# Mutational analysis of a nanobody against a Rhizobium DUF6894 family protein

Target, DUF6894 family protein from Rhizobium: MLVHFTFNDGNGVQQDGTQSFEDVTAAKREALSALAQSLQEDLRSSGEILGSVAGLDESGQPLFSVTMRVMIDDVSPEKVGQSSP

Starting nanobody, numbered sequentially: QVQLQESGGGLVQAGGSLRLSCAASGGYDSIRALAWFRQAPGKAREFAAGIDTVFGFTDYEDSVKGRFTISRDNAKNTMYLQMNSLKPEDTAVYYCAASERFSFNRLRDEDFYDYWGKGTQVTVSS

Backbone model:
Amino acid sequence: MLVHFTFNDGNGVQQDGTQSFEDVTAAKREALSALAQSLQEDLRSSGEILGSVAGLDESGQPLFSVTMRVMIDDVSPEKVGQSSP
Amino acid sequence: QVQLQESGGGLVQAGGSLRLSCAASGGYDSIRALAWFRQAPGKAREFAAGIDTVFGFTDYEDSVKGRFTISRDNAKNTMYLQMNSLKPEDTAVYYCAASERFSFNRLRDEDFYDYWGKGTQVTVSS
């Protein structure tokens, strides 16, 4: 089946693409896997990384949406030691 | 190891068209992103167009949008760049690049790509 994808990172970056899949489940699985890898590749030293992929059918009807959010907190030994005085 | 070979370059008059090909061998199924970079004489190599192999997302440098089209033929393990309405400033060596990594935001980044072809010359005369 043909699936139209849209990607959005919440910062105004949007991309569109079309790819064939066996069924909706296969399209969801691939979207999840690729989104996870992209968040790993885009890893910042700290903060929030967000990404969302939506899939639509040929008539433009929504099929699914996959969203991932990753929060990276840098924890320093010096910060731990500065909790007092 | 993935190996990339470009072809289809040549001399063409302004306003003309060329189609570049990039044939991949030795692991095409592991490729997640493909791109064309170009280097004009005396200038840094720069991104021209890219495509992912997962969703088919494409990206284009502003100066080539609407004139260049990147595409793939998985049956032939080949990526193409259709270049229309060519201008003298499109004159460059064009390099095919590939990555086994996927990212929505790094398609333009030269250091995202680990595999590179030797390049093919495109010359656009006025």
């Amino acid at each position: 089946m043909l699936v139209h994808f849209t990607f959005n990172d919440g910062n105004g970056v949007q991309q569109d693409g079309t790819q064939s899949f066996e069924d909706v489940t296969a399209a969801k699985r691939e979207a999840l896997s690729a989104l996870a890898q992209s968040l790993q590749e885009d890893l910042r030293s700290s903060g929030e990384i967000l990404g969302s992929v939506a899939g639509l059918d040929e008539s433009g009807q929504p099929l699914f949406s996959v969203t991932m959010r990753v929060m990276i907190d840098d924890v320093s030994p010096e910060k731990v030691g500065q909790s007092s005085p | 190891q993935v190996q990339l070979q470009e072809s289809g370059g040549g001399l063409v008059q302004a306003g003309g068209s060329l189609r570049l090909s990039c044939a991949a061998s030795g692991g095409y199924d592991s490729i997640r992103a493909l791109a064309w970079f170009r280097q004009a004489p005396g200038k840094a190599r720069e991104f021209a167009a890219g495509i992912d192999t997962v969703f088919g997302f494409t990206d284009y440098e502003d100066s080539v949008k609407g004139r260049f089209t990147i595409s793939r033929d998985n049956a032939k393990n080949t990526m193409y760049l259709q270049m229309n309405s060519l201008k003298p400033e499109d004159t460059a060596v064009y390099y095919c690049a590939a990555s086994e990594r996927f990212s929505f935001n790094r398609l333009r980044d030269e250091d995202f790509y680990d595999y590179w072809g030797k390049g093919t010359q495109v010359t656009v005369s006025s």

All structures here were computed, and binding effects were judged from those predicted complexes and the scores of their interfaces; nothing was measured.

## F57N and F102Y

The first variant combined F57N in CDR2 with F102Y in CDR3, and its predicted binding was reduced relative to the starting nanobody, which therefore remained the working design. Binder F57 had lain against target F5, F7, Q15, D16 and G17, while binder F102 had rested on target A34 and S38. Neither replacement was placed with confidence by the model, so no new contacts can be assigned. Asparagine is smaller and more polar than phenylalanine and probably covers target F5 and F7 less well, but the pair does not show how much each mutation contributed.

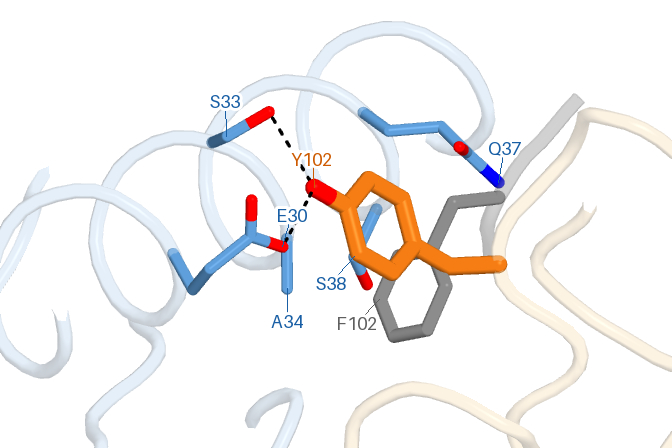
Close-up of F102Y, with the old side chain in gray, the new one in orange and target residues E30, S33, A34, Q37 and S38 in blue. Each close-up shows one of several predicted models, with close polar atoms joined by dashes; some don't hold up in repeat predictions, and the text doesn't count them.

## F55Y and F104E

F55Y in CDR2 was paired with F104E in CDR3, and this variant came out far behind in the prediction. The working design was left unchanged. Binder F55 had packed against target F5, A31, A34 and V53, and its backbone had hydrogen-bonded with the backbone of target T18. Binder F104 had sat among target F7, L35, S38 and V53, with its backbone hydrogen-bonded to Q15 and S38. The modelled positions of both new side chains were uncertain. A likely contributor is the negative charge of glutamate, which is poorly matched to the nonpolar side chains of target F7, L35 and V53, although the effect of F55Y cannot be separated from it.

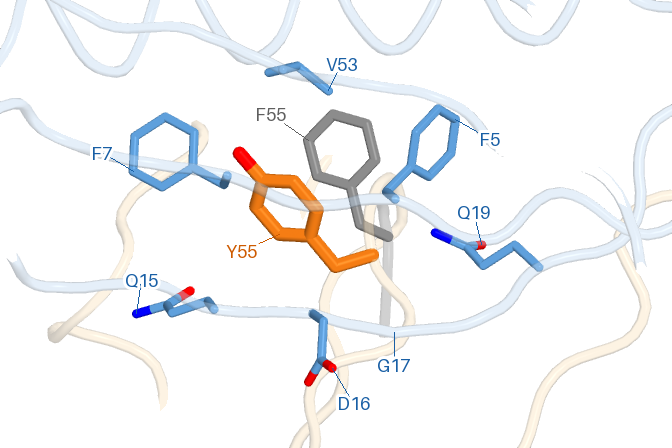
Close-up of F55Y, with target residues F5, F7, Q15, D16, G17, Q19 and V53.

## R32N and V54L

With R32N in CDR1 and V54L in CDR2, predicted binding was reduced, and the working design again stayed as it was. Binder R32 had formed a salt bridge with target E30; N32 made no steady contact with the target. Binder V54 had packed on target E30 and A34, whereas L54 was left with a backbone hydrogen bond to target Q19. Nearby, binder F55 gained contacts with target F21 and E30 but lost V53, and binder S103 gained a hydrogen bond to target S38. Asparagine is uncharged and cannot replace the salt bridge, which may explain part of the loss, but the mutations were not tested apart.

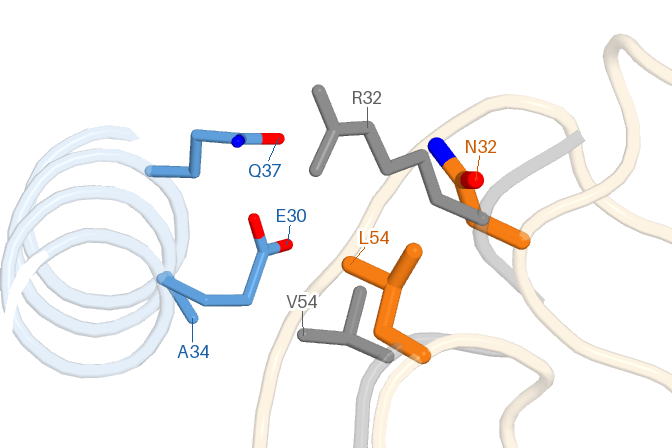
Close-up of V54L and R32N, with target residues E30, A34 and Q37.

## A33R and N105F

The variant carrying A33R in CDR1 and N105F in CDR3 came out ahead in the prediction, and both mutations were carried into the working design. Binder N105 had packed on and hydrogen-bonded to target D42. In its place, F105 reached a largely nonpolar group: target F7, I49, L50 and M68, along with S38. Binder A33 had made no steady contact, and R33 only grazed target Q15.

The change had costs, including the salt bridge between binder R32 and target E30. The broad nonpolar contact of F105 probably outweighed them, though the gain belongs to the pair, not to F105 alone.

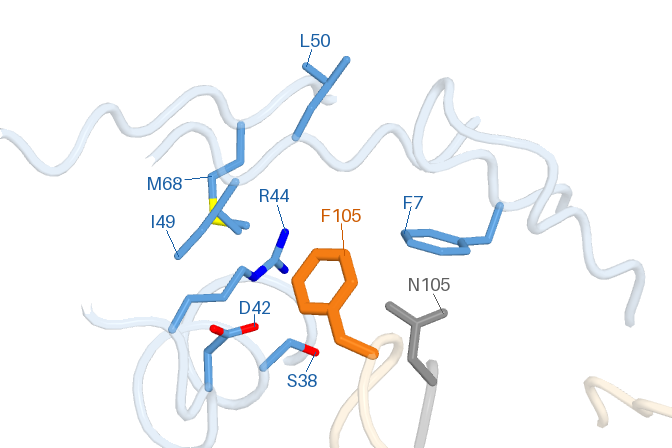
Close-up of N105F, with target residues F7, S38, D42, R44, I49, L50 and M68.

## V54A

Made alone, V54A reduced predicted binding, so V54 was kept in the working design. In this context binder V54 packed on target E30. A54 lost that side-chain contact and offered only a backbone hydrogen bond to target Q19, while the backbone of binder F104 gained one to target Q15. These extra hydrogen bonds evidently did not compensate in the prediction. The simplest inference is that alanine is too small to cover the target helix at E30.

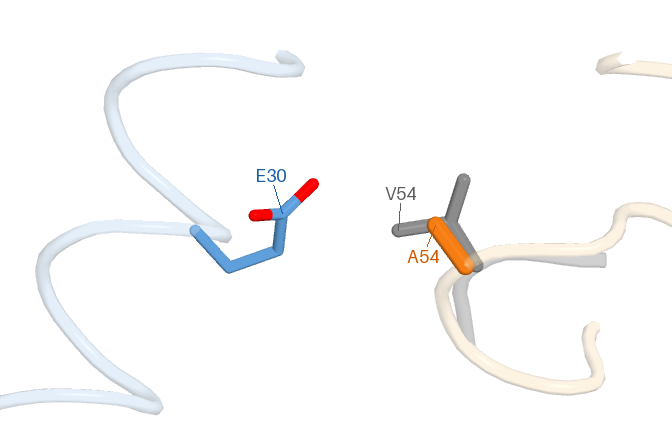
Close-up of V54A, with target residue E30.

## F57T

F57T, another single mutation in CDR2, also came out behind in the prediction, and the working design kept its phenylalanine. Binder F57 had touched target F5, T6, F7, Q15, D16 and G17. T57 still packed on Q15, D16 and G17 but no longer reached F5, T6 or F7. Threonine has no aromatic ring and much less nonpolar surface, which likely accounts for the weaker prediction. Because this mutation stood alone, the loss can be assigned to position 57.

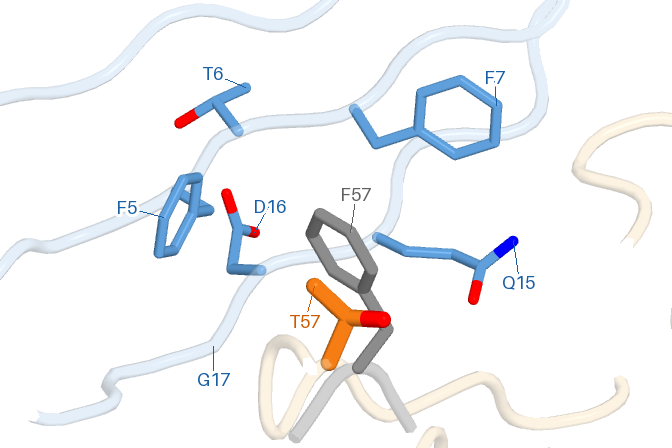
Close-up of F57T, with target residues F5, T6, F7, Q15, D16 and G17.

## F105N and L107P

This variant returned position 105 to asparagine and added L107P, also in CDR3; predicted binding was essentially unchanged, and the working design was retained. N105 gave up the contacts of F105 with target F7, S38, I49, L50 and M68 and regained its packing and hydrogen bond at target D42. Binder L107 had only brushed target Q15, and P107 made no steady contact.

Elsewhere, the salt bridge between binder R32 and target E30 returned, and the backbone of binder F102 gained a hydrogen bond to target Q37. These recovered polar contacts may have offset the lost nonpolar ones. The result also cautions against treating F105 as indispensable, though L107P could have masked a cost.

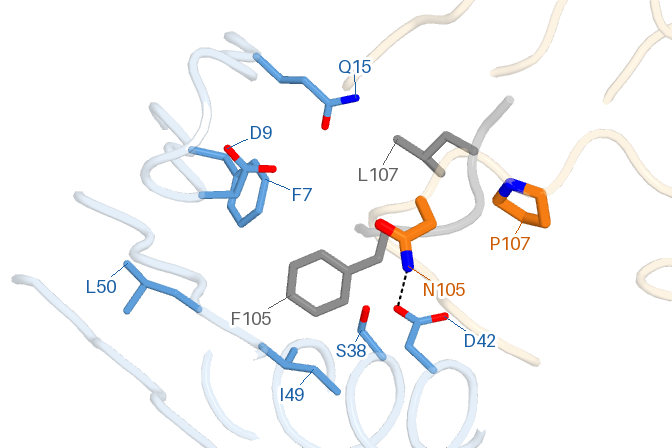
Close-up of F105N and L107P, with target residues F7, D9, Q15, S38, D42, I49 and L50.

## V54I and F102Y

V54I in CDR2 was combined with F102Y in CDR3, and predicted binding was improved. Both mutations entered the working design. I54 kept the packing of V54 on target E30. Binder F102 had rested on target A34; Y102 retained that contact, added packing on target Q37 and gained a backbone hydrogen bond to Q37.

Tyrosine keeps the aromatic ring while adding polarity, which plausibly suits a surface shared by alanine and glutamine. F102Y had also been present in the weaker variant with F57N, so its value may depend on its partners, and V54I may have supplied some of the gain here.

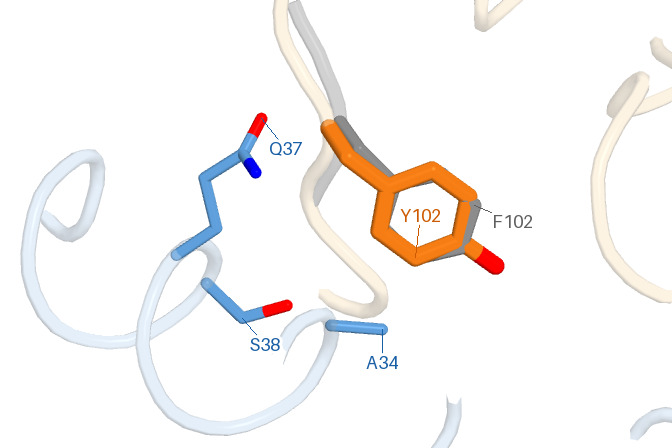
Close-up of F102Y, with target residues A34, Q37 and S38.

## D111G

Changing D111 to glycine in CDR3 left predicted binding unchanged, and D111 stayed in the working design. Neither the aspartate nor the glycine made a steady contact with the target, and no other contact was altered. Removing a negative charge from this position therefore had little visible consequence, as might be expected of a side chain outside the interface.

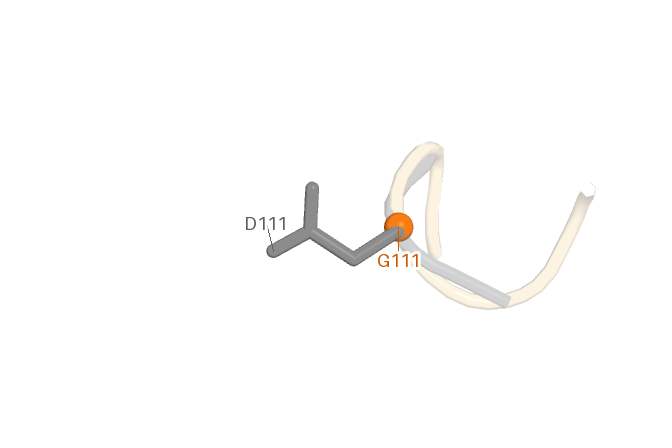
Close-up of D111G, where no target residue is close enough to be drawn.

## F104Y and F112H

F104Y and F112H, both in CDR3, together gave markedly reduced predicted binding, and neither was kept. Y104 retained most of the packing of F104, touching target F7, L35, S38 and V53, but it lost A34. Its backbone hydrogen-bonded to target Q15 as well as S38. H112 barely met target E41, on which F112 had packed.

The contact changes look modest beside the size of the predicted loss. One possible cause is the added hydroxyl of tyrosine beside the nonpolar side chains of target F7, L35 and V53, but F112H may be equally or more responsible.

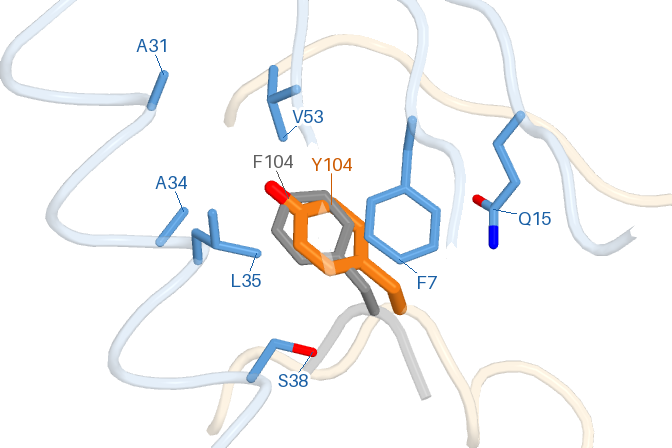
Close-up of F104Y, with target residues F7, Q15, A31, A34, L35, S38 and V53.

## R33I

R33I in CDR1 left predicted binding about the same, so the working design kept R33. The arginine had only grazed target Q15, and I33 made no steady contact at all. Around it, binder F105 gained target D9 and V13 but lost S38 and I49, while binder R106 lost its packing on target E41. The exchange suggests that a positive charge at position 33 contributed little in this setting.

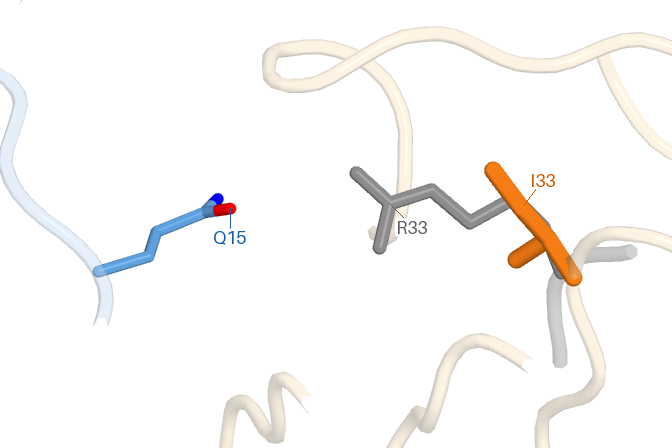
Close-up of R33I, with target residue Q15.

## Y102D and F105P

The pairing of Y102D with F105P in CDR3 fell far behind in the prediction, and the working design did not change. D102 still packed on target A34 and kept the backbone hydrogen bond to Q37, but it lost the packing on Q37 and placed a negative charge near target E30. P105 only skimmed target V13, Q15 and S38, in place of the broad contact F105 had made with F7, S38, I49, L50 and M68. Binder R101 and R106 also lost packing on target E41.

Repulsion between D102 and E30 is a likely contributor, alongside the lost aromatic contact at position 105; the two effects cannot be separated.

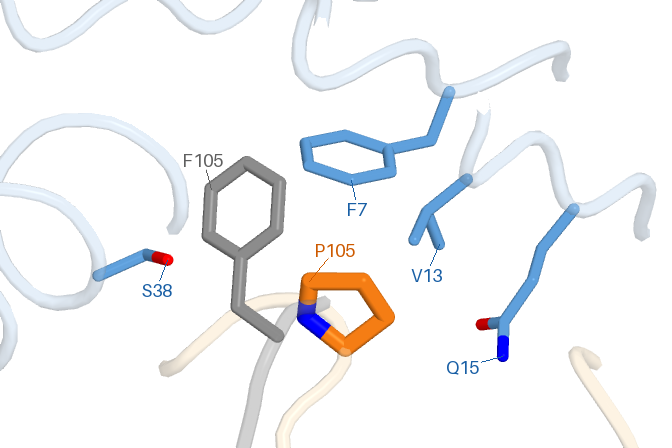
Close-up of F105P, with the old binder laid onto the new pose and target residues F7, V13, Q15 and S38.

## F55Y and G56Q

F55Y was tested again, now with its CDR2 neighbor changed by G56Q, and predicted binding was greatly reduced. The working design kept F55 and G56. Binder F55 had packed on target F5, E30, A31 and A34 and paired its backbone with that of target T18. Binder G56 had lain lightly against target D16, G17, T18 and Q19. Neither new side chain was confidently placed. Glutamine is far bulkier than glycine and may not fit so close to the target, but F55Y could also have contributed.

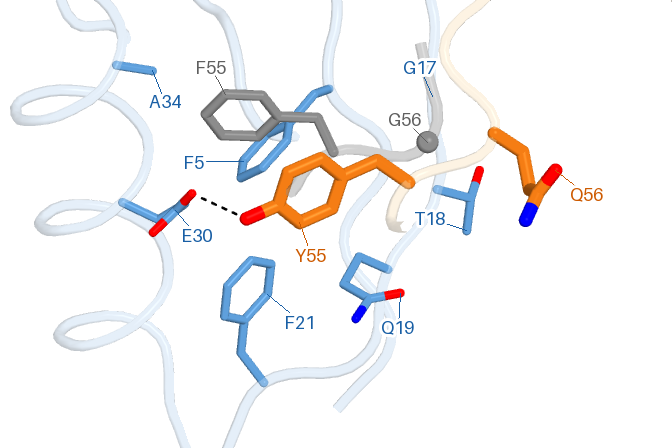
Close-up of F55Y and G56Q, with target residues F5, G17, T18, Q19, F21, E30 and A34.

## I54N and F112N

I54N in CDR2 and F112N in CDR3 were introduced together, and the variant came out far behind in the prediction; both original residues were retained. N54 exchanged the packing of I54 on target E30 for a hydrogen bond to the same residue. N112 made no steady contact, whereas F112 had packed on target E41. Binder R106 also lost its packing on E41. The shared feature is the replacement of a nonpolar side chain by a smaller polar one, which probably reduced coverage of the target, though the share owed to each position is unknown.

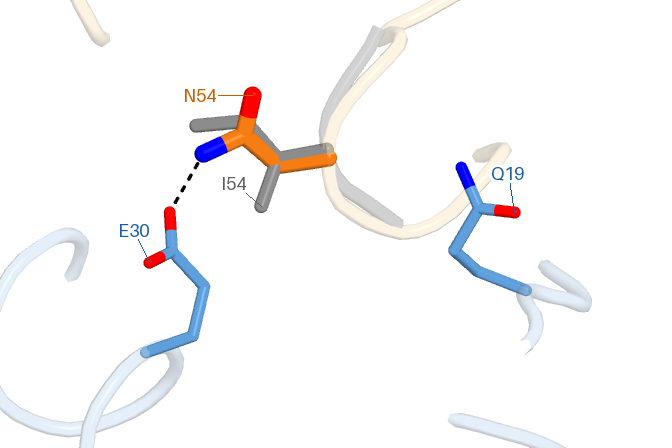
Close-up of I54N, with target residues Q19 and E30.

## F55I and F104Y

Combining F55I in CDR2 with F104Y in CDR3 strongly reduced predicted binding, so both phenylalanines remained. F55 had covered target F5, E30, A31 and A34, and F104 had covered F7, A34, L35 and V53; each also supplied a backbone hydrogen bond, to target T18 and S38 respectively. The model gave no reliable placement for either replacement. Isoleucine is nonpolar but not aromatic, so the loss of the ring at position 55 may matter, but the pair leaves the cause open.

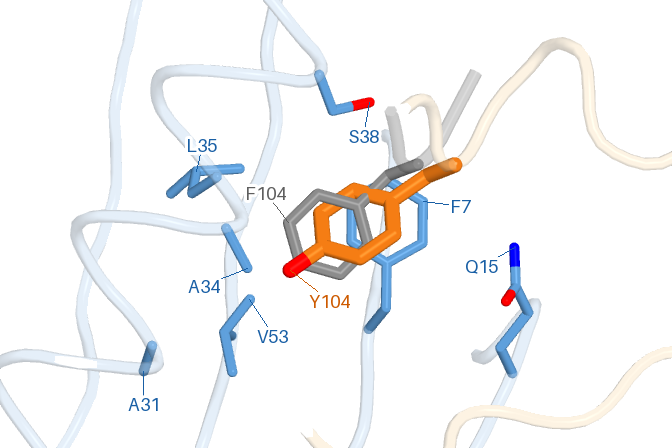
Close-up of F104Y, with target residues F7, Q15, A31, A34, L35, S38 and V53.

## F55L and Y102S

With F55L in CDR2 and Y102S in CDR3, the variant came out behind in the prediction and was not carried forward. L55 reproduced every listed contact of F55, including the backbone pairing with target T18. S102 kept packing on target Q37 but lost both A34 and the backbone hydrogen bond to Q37. Serine's small size offers a plausible reason for the reduced contact there, yet the leucine may also have cost something that the contacts do not reveal.

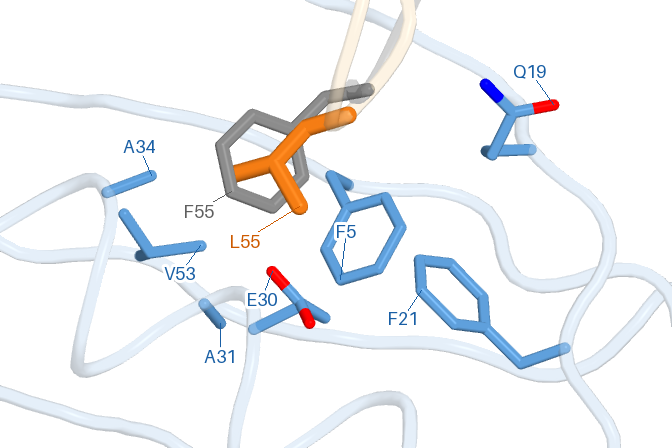
Close-up of F55L, with target residues F5, Q19, F21, E30, A31, A34 and V53.

## S103L

The single CDR3 mutation S103L greatly reduced predicted binding, and S103 was kept. L103 packed on the same target residues as S103 had, S38 and E41. Around it, however, binder R106 exchanged its salt bridge with target E41 for one with D42, and binder F105 lost target I49. A bulky nonpolar side chain is probably a poor match for the polar and charged surface here, although the contacts alone do not explain so large a drop.

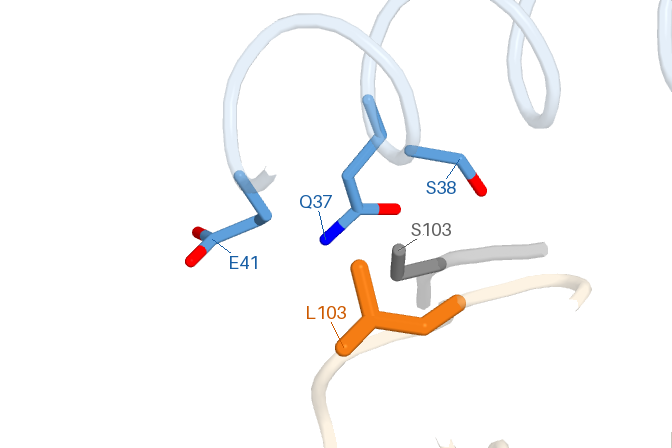
Close-up of S103L, with target residues Q37, S38 and E41.

## L107T

L107T, a single mutation in CDR3, improved predicted binding and was carried into the working design. Binder L107 had barely reached target Q15, and T107 made no steady contact. The visible gains lay elsewhere: binder R33 formed a hydrogen bond to target Q15, and binder F104 packed on target S38, while F105 lost S38. Threonine is smaller and more polar than leucine, which may suit a position with so little nonpolar contact to lose.

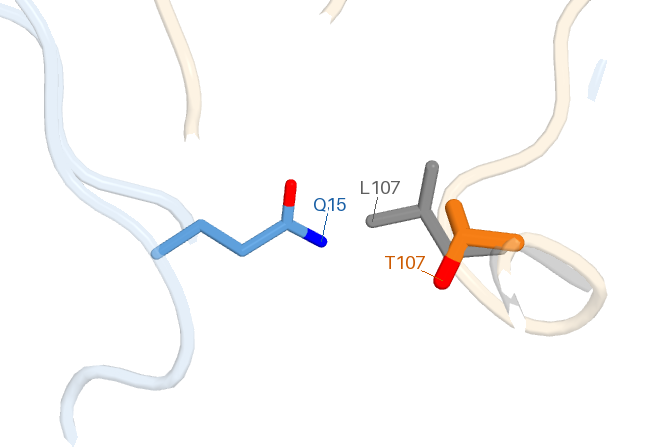
Close-up of L107T, with target residue Q15.

## Final design

The overall best was the design completed by L107T, which carried A33R, V54I, F102Y, N105F and L107T. It came out far ahead of the starting nanobody in the prediction, with a confidently modelled interface.

Final nanobody: QVQLQESGGGLVQAGGSLRLSCAASGGYDSIRRLAWFRQAPGKAREFAAGIDTIFGFTDYEDSVKGRFTISRDNAKNTMYLQMNSLKPEDTAVYYCAASERYSFFRTRDEDFYDYWGKGTQVTVSS

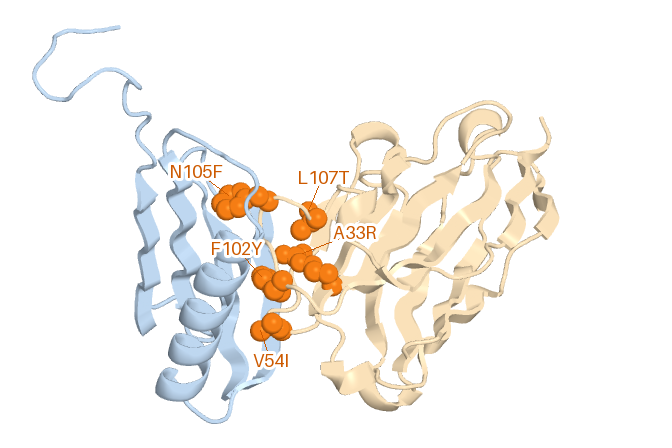
The whole final complex, with the target in pale blue, the binder in pale orange and the side chains that differ from the start as orange spheres.

## What this target wants from a binder

The predictions favor aromatic side chains at the center of the interface. Binder F57 has the clearest support: threonine alone weakened the prediction, and asparagine appeared in a weaker pair. It should cover target F5, T6 and F7. Phenylalanine is also favored at positions 55 and 104, against target F5, A31 and A34 and against F7, L35 and V53, respectively. Every variant that changed either residue lost ground, but always with a second mutation present, so even the apparent cost of tyrosine remains provisional.

Position 54 favors a nonpolar side chain larger than alanine, packed on target E30. Isoleucine belonged to an improved pair, while leucine and asparagine belonged to weaker ones. At position 102, tyrosine suits target A34 and Q37 in the final design, but its benefit was never isolated; aspartate near E30 is best avoided. Position 103 should stay small and polar, since leucine alone was strongly disfavored.

The acidic target residues E41 and D42 offer partners for positive charge. Binder R101 and R106 met E41 in the final model, though neither was mutated. F112 also packed on E41, and both pairs that replaced it fared much worse, without proving its individual importance. The salt bridge from binder R32 to target E30 appears dispensable, because it was absent from an improved variant.

Some positions are more tolerant. Phenylalanine at 105 can cover target F7 and I49, but asparagine held its own when paired with L107P. Arginine at 33 was replaceable by isoleucine before L107T was introduced, and was not retested after it gained its hydrogen bond to Q15. Threonine is favored at 107, and position 111 showed little sensitivity. Overall, the predictions favor keeping the aromatic core intact, placing positive charge near the acidic residues, and avoiding negative charge near E30 or bulky nonpolar groups at position 103.